# Designing a minibinder against a Carnobacteriaceae lipoyl-binding domain

A phenylalanine sits beside a methionine on the strands of this site, forming a greasy patch with acidic residues around it. The target is a lipoyl-binding domain-containing protein from Carnobacteriaceae, and the 91-residue starting minibinder met it with helices 1 and 3. All structures and binding effects here were computed, not measured, so they may be mistaken.

Target sequence: MTIRYSDNGLWVQKAGNEYTLGLSIKGQDDLGEVMFVDLTDTAATIEKNETLIGVEAAKAVTELTAPFAGKLVRKNEGLSENPEALNSTNYSENWIAVLSNVDETEFNALSEKEPQIG

Starting binder: SEEDEEEKREKLLKKGIWLLNVLGLLEDYEGDENVKEFRKLIFEFIEDPENEEIQEKLKEIQKRLSPIHRKVFKKRLREQRREERGGRRNR

Folding the sequences together gives this model.
């Protein structure tokens, strides 16, 4: 199991052919405390930079986008009713989406180290 | 234990602050009956944060508020995008 980090504040965990994306600690620091999540209707095929979710947080109103293309396997549907899950440091709670059919070269281009906070 | 009780109390205080911040997002809808009830329940929660009946009512009202939250989010996102596209008016 391998984990890497996108520039826009996501952790990405590779497990076999599935890539799970979630809100990293750096992403949480950049956004501040999350107060609302908009689960955007997402096509079965995700393009690079396509919106995964909308987020309203203390420091930002923004959309979190996919760091690479892939096929959407599932989204964390619970986020619409429980947005504070994105404020958790538990990866089983702050995950956003699972993609397949990802070009591994794109994943390997992501950072192996989470950017430092503060 | 007392350490667990202190951690629980701290989490409940942080929850109260979080709820007030969420309420602040809904300022344009202060006249809505569900928003009014949400505000009332937040203050009841702050005064008695371990009250499970109040906690349950908060969960129920936040669920009812979801359509208003979505409207507020969509509006603010459009405003932020308009500002980014329009650029600054520097003189």
């Amino acid at each position: 199991m391998t984990i890497r980090y996108s520039d826009n504040g996501l952790w990405v965990q590779k497990a076999g052919n599935e890539y799970t994306l979630g809100l990293s600690i750096k992403g949480q620091d950049d956004l501040g405390e999350v107060m609302f999540v908009d689960l955007t209707d997402t096509a079965a095929t995700i393009e690079k930079n396509e919106t995964l979710i909308g987020v309203e947080a203390a420091k930002a109103v923004t959309e979190l986008t996919a760091p690479f293309a892939g096929k959407l396997v599932r989204k964390n549907e619970g986020l619409s009713e429980n947005p504070e899950a994105l404020n958790s440091t538990n990866y089983s709670e702050n995950w956003i989406a699972v993609l397949s059919n990802v070009d591994e070269t794109e994943f390997n281009a992501l950072s192996e180290k989470e950017p430092q906070i503060g | 234990s007392e350490e667990d009780e202190e951690e629980k109390r701290e989490k409940l205080l942080k929850k109260g602050i979080w709820l007030l911040n969420v309420l602040g997002l809904l300022e344009d809808y202060e006249g809505d009956e569900n928003v009014k009830e949400f505000r009332k329940l937040i203050f009841e929660f702050i005064e008695d944060p371990e009250n499970e009946e109040i906690q349950e009512k908060l969960k129920e009202i936040q669920k009812r508020l979801s359509p208003i939250h979505r409207k507020v989010f969509k509006k603010r996102l459009r405003e932020q995008r308009r500002e980014e596209r329009g650029g600054r008016r520097n003189r």

Each candidate was built from the best design so far and compared with it. Edits always refer to binder residues.

## Helix 3 and the target's strands

With p.Leu77Lys, binding was predicted to be poorer. The binder's Leu77 had rested against target Val61, Thr62 and Glu63. Lysine formed a salt bridge with Glu63 but let go of Val61 and Thr62, suggesting that the charge pair did not repay the lost packing. Leucine stayed.

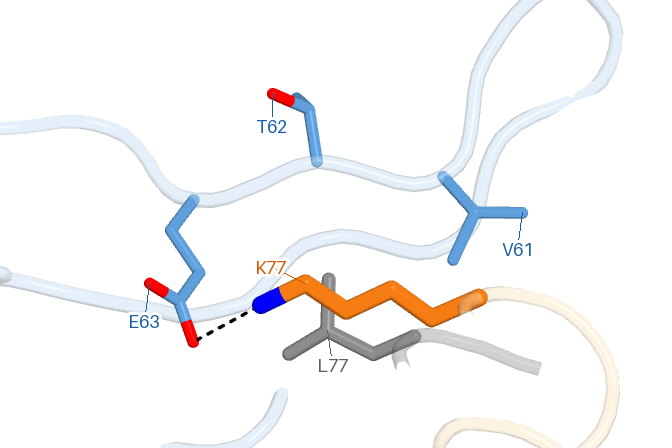
The p.Leu77Lys edit, with the old side chain gray, the new one orange, and target Val61, Thr62 and Glu63 blue. Throughout, dashed lines are the polar contacts of just the one model drawn; the description keeps to bonds found in a majority of the models.

The p.Phe73Gln candidate was a large predicted regression. Binder Phe73 had stretched across target Phe36, Asp38, Gly54, Val55, Glu56 and Val61. With glutamine, the binder could not be placed reliably. A flexible polar side chain is probably a poor substitute for a broad ring, especially over the space a glycine leaves open.

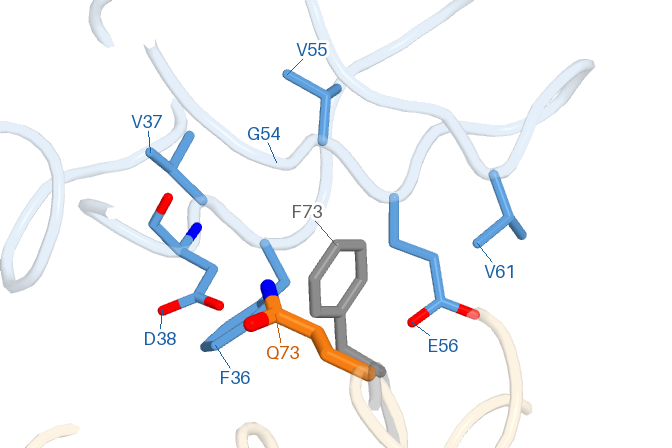
The p.Phe73Gln variant laid onto the earlier pose, near target Phe36, Gly54, Glu56 and Val61.

For p.Leu77Lys/p.Arg81Tyr, the computed call was weakened binding. Binder Lys77 paired with target Glu63 and touched Val61, but missed Thr62. Tyr81 gave up the arginine's salt bridge to Glu63 and found no lasting partner, while binder Phe73 lost target Asp38. Since the lysine had already hurt on its own, the tyrosine's share was unclear.

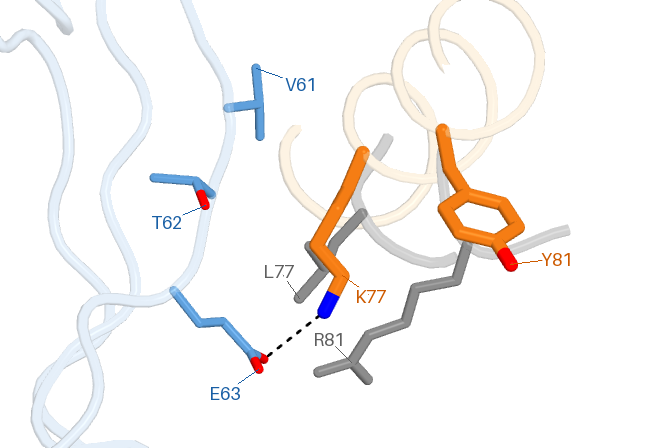
The p.Leu77Lys/p.Arg81Tyr edits beside target Val61, Thr62 and Glu63.

## Helix 1 and the acidic rim

Variant p.Val22Ile was modelled as roughly preserving affinity. Either side chain at this helix 1 position leaned on target Met35, so the extra carbon apparently added little. A hydrogen bond also appeared between binder His69 and target Glu56, without a net benefit. Valine was retained.

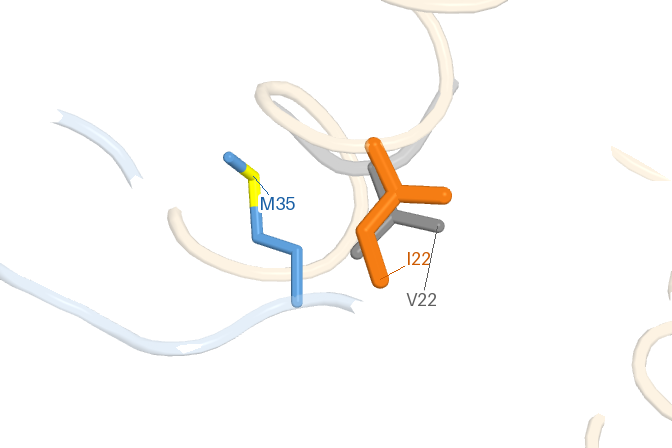
The p.Val22Ile edit beside target Met35.

The pair p.Trp18Lys/p.Arg76Glu was a major predicted setback, leaving no trustworthy placement for the binder. Its Trp18 had covered target Glu33, Met35 and Glu84 and hydrogen-bonded to the Val34 backbone. Its Arg76 had touched target Val61 and formed a salt bridge with Glu56. Removing the ring or facing an acid with another acid could each be costly, but the effects were not separated.

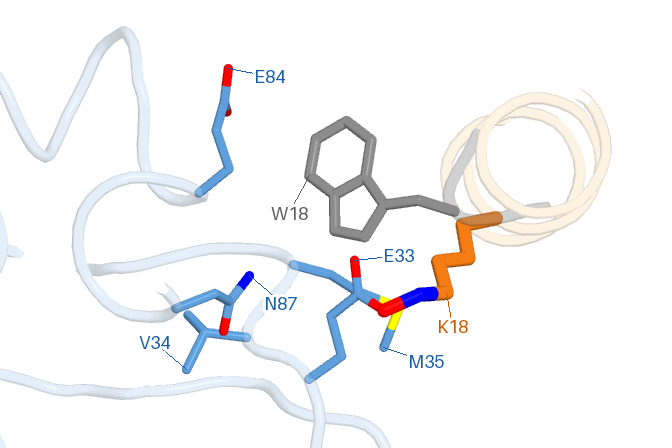
The p.Trp18Lys edit near target Glu33, Val34, Met35 and Glu84.

With p.Lys63Tyr, binding was expected to be comparable. Lys63, on binder helix 3, had only grazed target Glu81, whereas tyrosine settled against it. That closer contact brought no clear gain, and the edit was dropped.

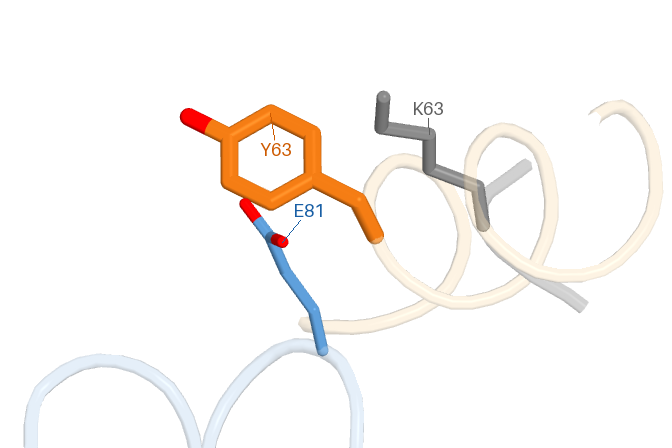
The p.Lys63Tyr edit beside target Glu81.

The p.Leu77Tyr/p.Gln80Phe candidate was a predicted regression. Tyr77 kept leucine's target neighbours. Phe80 lay against target Ala60 and Val61 but could not make glutamine's hydrogen bond to the Val61 backbone, and binder Arg81 lost its salt bridge to target Glu63. The added aromatic surface seemingly did not cover those polar losses.

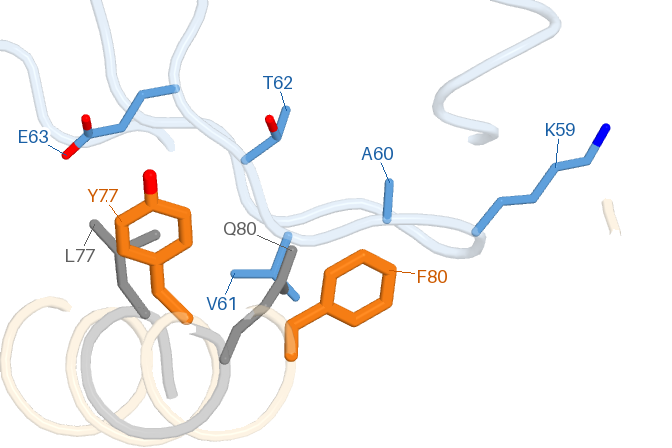
The p.Leu77Tyr/p.Gln80Phe edits near target Ala60, Val61, Thr62 and Glu63.

For p.Lys15Met/p.Leu25Ile, both on helix 1, computed binding weakened. Ile25 still met target Met35 and Glu56, as leucine had. Met15, however, made no lasting contact where lysine had paired with target Glu84. The missing salt bridge was the more visible explanation, although isoleucine's different shape may also have mattered.

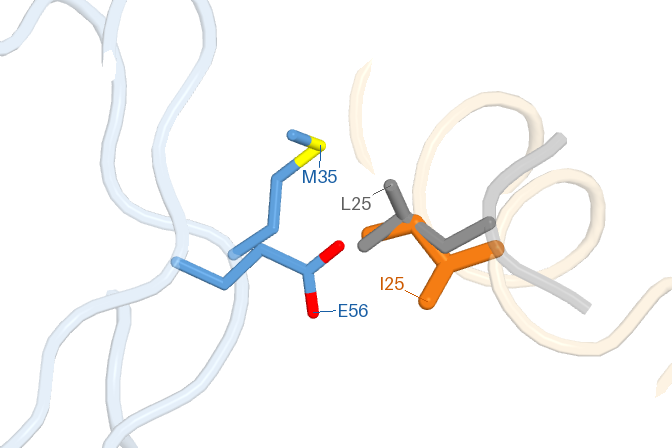
The p.Leu25Ile edit beside target Met35 and Glu56.

Variant p.Lys74Pro was modelled as sharply lowering affinity, and its binding arrangement was uncertain. The edit removed a salt bridge to target Asp38. Proline also lacks the backbone NH that helical hydrogen bonding needs, so it may have distorted helix 3 right beside binder Phe73. The starting binder remained the best design so far.

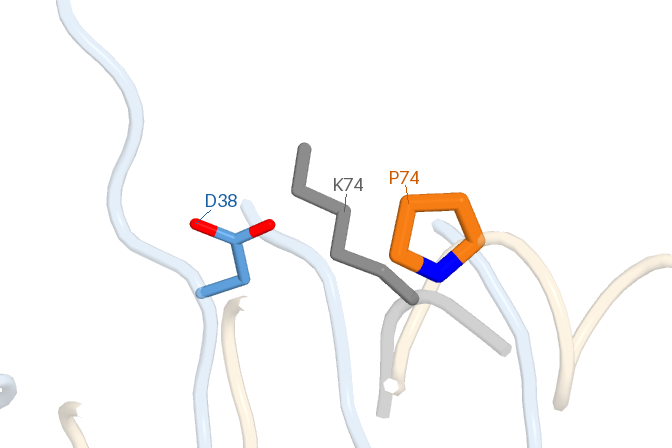
The p.Lys74Pro edit beside target Asp38.

## Around target Phe36 and Glu81

The edit p.His69Leu was a predicted improvement and was carried forward. Both side chains reached from helix 3 to target Phe36, so the contacts alone did not explain the gain. Plausibly, a fully nonpolar leucine suited the ring better than histidine, whose polar nitrogens are costly to shield from water.

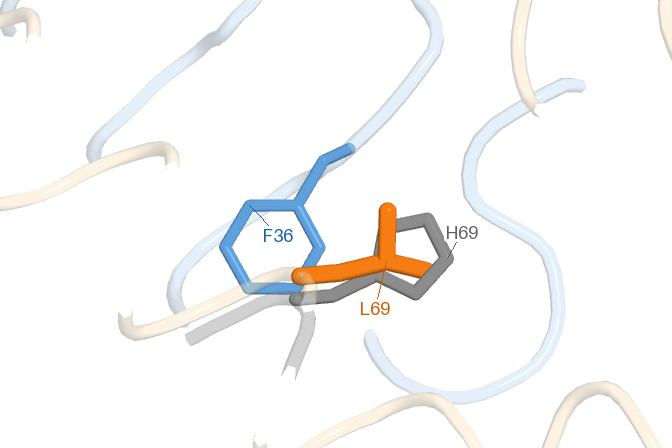
The p.His69Leu edit beside target Phe36.

With p.Lys63Leu/p.Phe73Ile, binding was predicted to be far poorer, and no dependable complex emerged. Binder Lys63 had by now been resting on target Glu81, while Phe73 spanned the strands. Given the glutamine result, losing the ring was the likelier cause, which would mean hydrophobicity alone is not enough there. A cost from Leu63 could not be excluded.

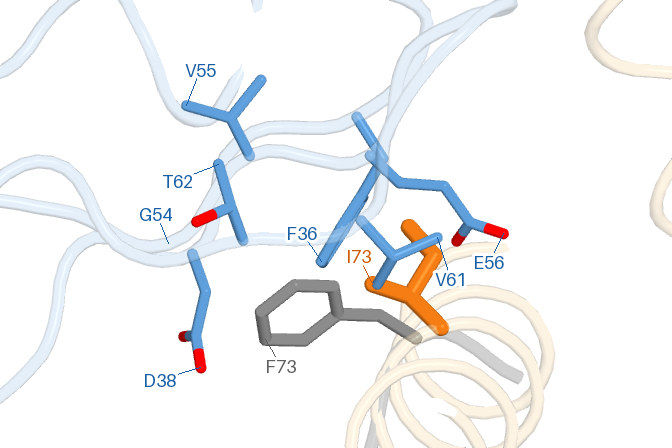
The p.Phe73Ile edit laid onto the earlier pose, near target Phe36, Gly54, Glu56 and Val61.

The p.Lys63Arg candidate showed essentially no predicted change. Arginine kept lysine's contact with target Glu81 and added a salt bridge to it. Charge pairs at an interface's edge compete with water, which may explain why this, like the earlier tyrosine, made little difference. Lysine stayed.

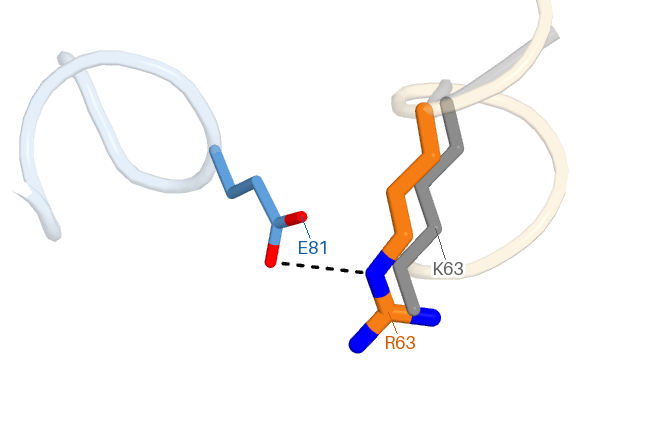
The p.Lys63Arg edit beside target Glu81.

For p.Gln62Tyr, computed binding improved, and the edit joined Leu69 in the best design so far. Glutamine at this helix 3 position had no regular partner. Tyrosine hydrogen-bonded to the backbone of target Met35 and lay against Pro83, a good use of a ring tipped with a hydroxyl. This apparently outweighed losses at target Glu33, which no longer touched binder Trp18 or hydrogen-bonded to binder Asn21.

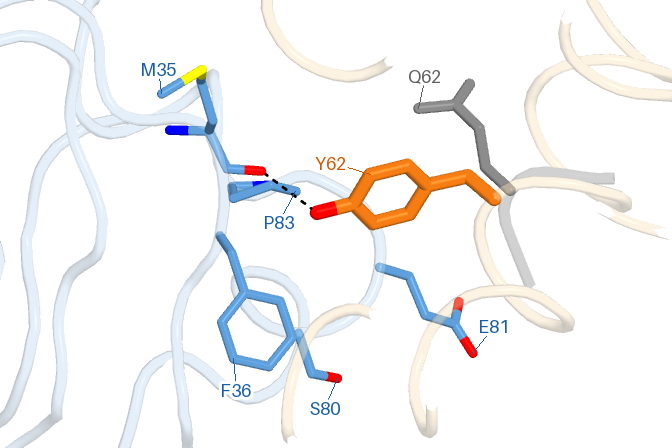
The p.Gln62Tyr edit near target Met35, Phe36, Glu81 and Pro83.

## Inner and outer positions on helices 1 and 3

Variant p.Trp18Tyr was modelled as lowering affinity. Tyrosine preserved the hydrogen bond to the target's Val34 backbone and the contacts with Met35 and Glu84, but missed Pro83, which tryptophan reached in this design. The larger indole probably filled the spot more completely, and it was kept.

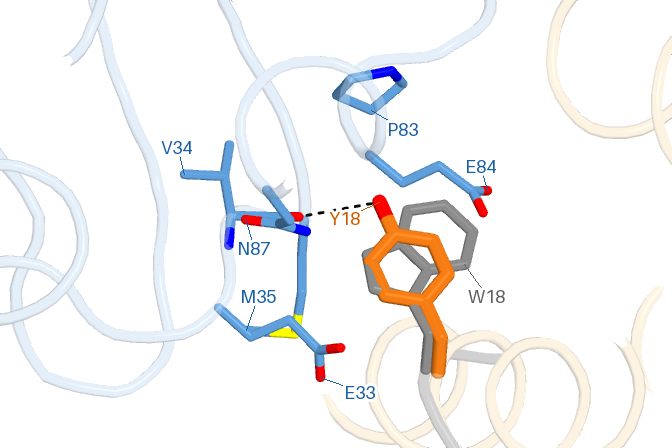
The p.Trp18Tyr edit near target Val34, Met35, Pro83 and Glu84.

The edit p.Asp4Ser was predicted to be a wash and was not adopted. Near the start of helix 1, neither aspartate nor serine engaged the target consistently, so there was probably little to gain or lose.

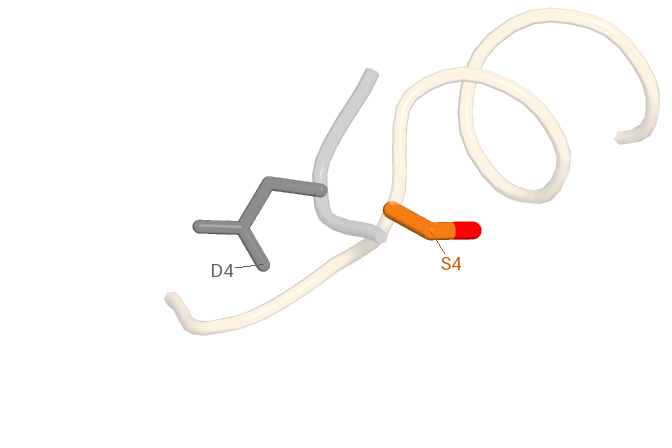
The p.Asp4Ser edit, with the old binder laid onto the new pose and no target residue close enough to draw.

With p.Val22Leu/p.Phe73Thr, binding was expected to be poorer. Leu22 touched target Met35 as valine had, but Thr73 reached only Phe36, abandoning the rest of the ring's footprint. Binder Arg70 picked up a contact with target Thr40. Lost coverage at position 73 was the likely problem, though the contacts did not explain why the drop was milder than in the glutamine and isoleucine candidates.

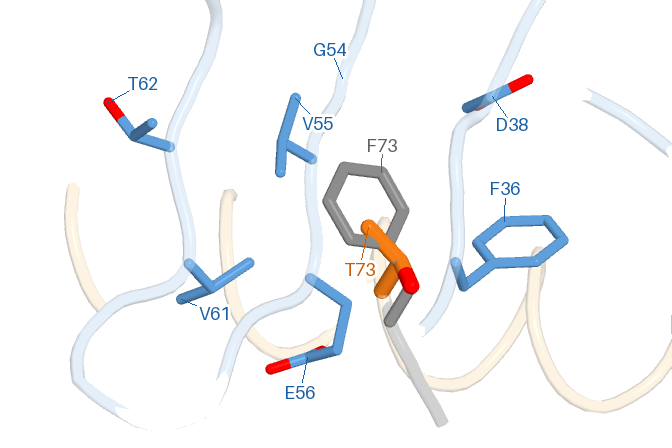
The p.Phe73Thr edit near target Phe36, Asp38, Gly54, Glu56 and Val61.

The p.Arg70Val/p.Leu77Ile candidate was a predicted step back. Val70 still touched target Phe36 but lost arginine's packing and salt bridge with Asp38. Ile77 retained target Val61, Thr62 and Glu63. That pointed toward the missing arginine, although neither edit was tested alone.

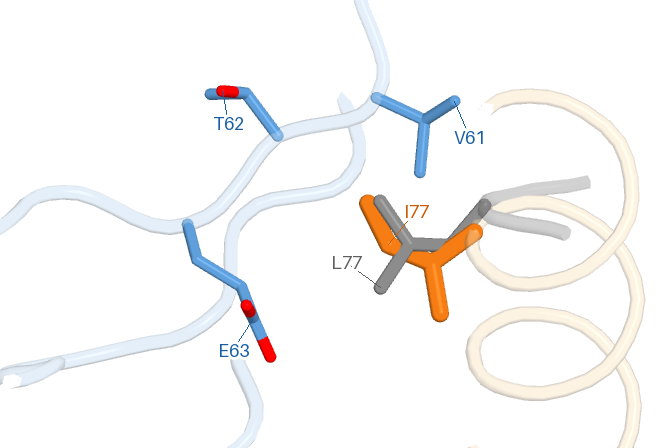
The p.Leu77Ile edit beside target Val61, Thr62 and Glu63.

For p.Lys71Glu, computed binding was about unchanged, and lysine stayed. Although it sits next to binder Arg70, position 71 had no stable target partner with either charge. That probably explains why a charge reversal was tolerated against such an acidic site.

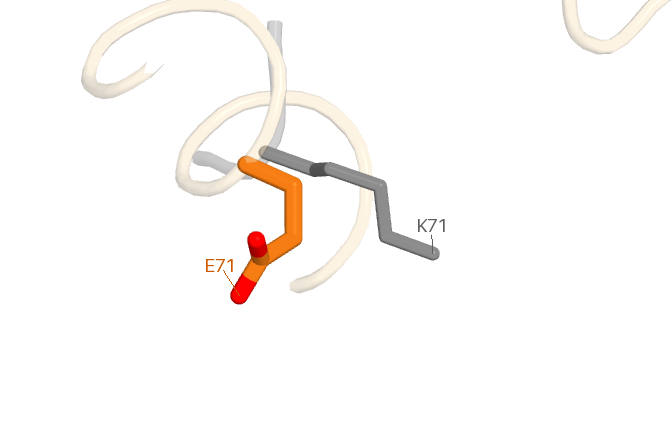
The p.Lys71Glu edit, with no target residue close enough to draw.

Variant p.Glu52Lys/p.Ser66Leu was modelled as enhancing affinity, and both helix 3 edits were kept. Ser66 had only brushed target Phe36, whereas leucine nestled against Phe36 and Ser80, extending the nonpolar cover around the ring. Position 52 had no persistent target contact before or after. Leu66 offered the clearer explanation, but longer-range attraction between Lys52 and the acidic target may have contributed.

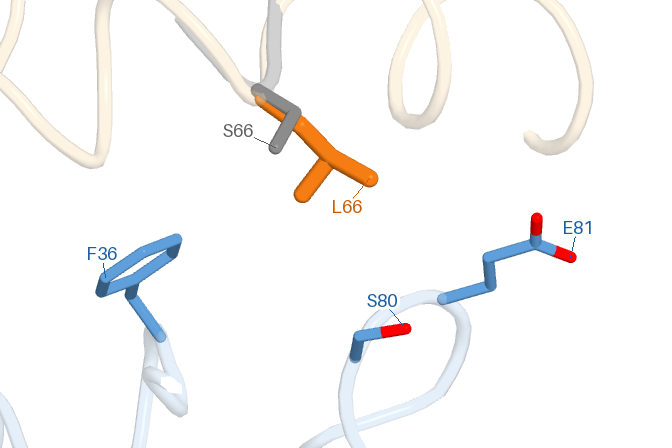
The p.Ser66Leu edit near target Phe36, Ser80 and Glu81.

## The whole interface

The best design overall carried p.Glu52Lys/p.Gln62Tyr/p.Ser66Leu/p.His69Leu. It was predicted to bind far better than the start, with a confidently modelled interface.

Final binder: SEEDEEEKREKLLKKGIWLLNVLGLLEDYEGDENVKEFRKLIFEFIEDPENKEIQEKLKEIYKRLLPILRKVFKKRLREQRREERGGRRNR

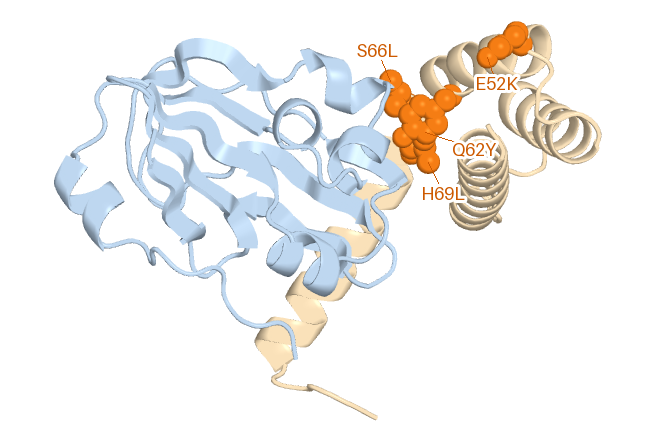
The final complex, with the target pale blue, the binder pale orange, and side chains that differ from the start as orange spheres.

The predictions favor large aromatics at the binder's core: Phe73 across the target's strands, and Trp18 over target Met35 and Pro83 with a hydrogen bond to the Val34 backbone. They also favor binder Tyr62, which combines packing with a hydrogen bond to the target's backbone. Aliphatic side chains suit the surrounding binder positions, with Leu69 and probably Leu66 against target Phe36, valine or isoleucine at 22 and leucine at 25 against Met35, and Leu77 along Val61 to Glu63.

Around that core, the favored designs keep binder Lys15 opposite target Glu84, Arg70 and Lys74 opposite Asp38, Arg76 opposite Glu56, and Arg81 opposite Glu63, although no candidate cleanly isolated the value of these salt bridges. The single edits at binder positions 4, 63 and 71 offered little. The predictions argue against shrinking the core aromatics, trading Leu77's packing for a charge, placing aromatics at both 77 and 80, or putting proline in the contacting stretch of helix 3.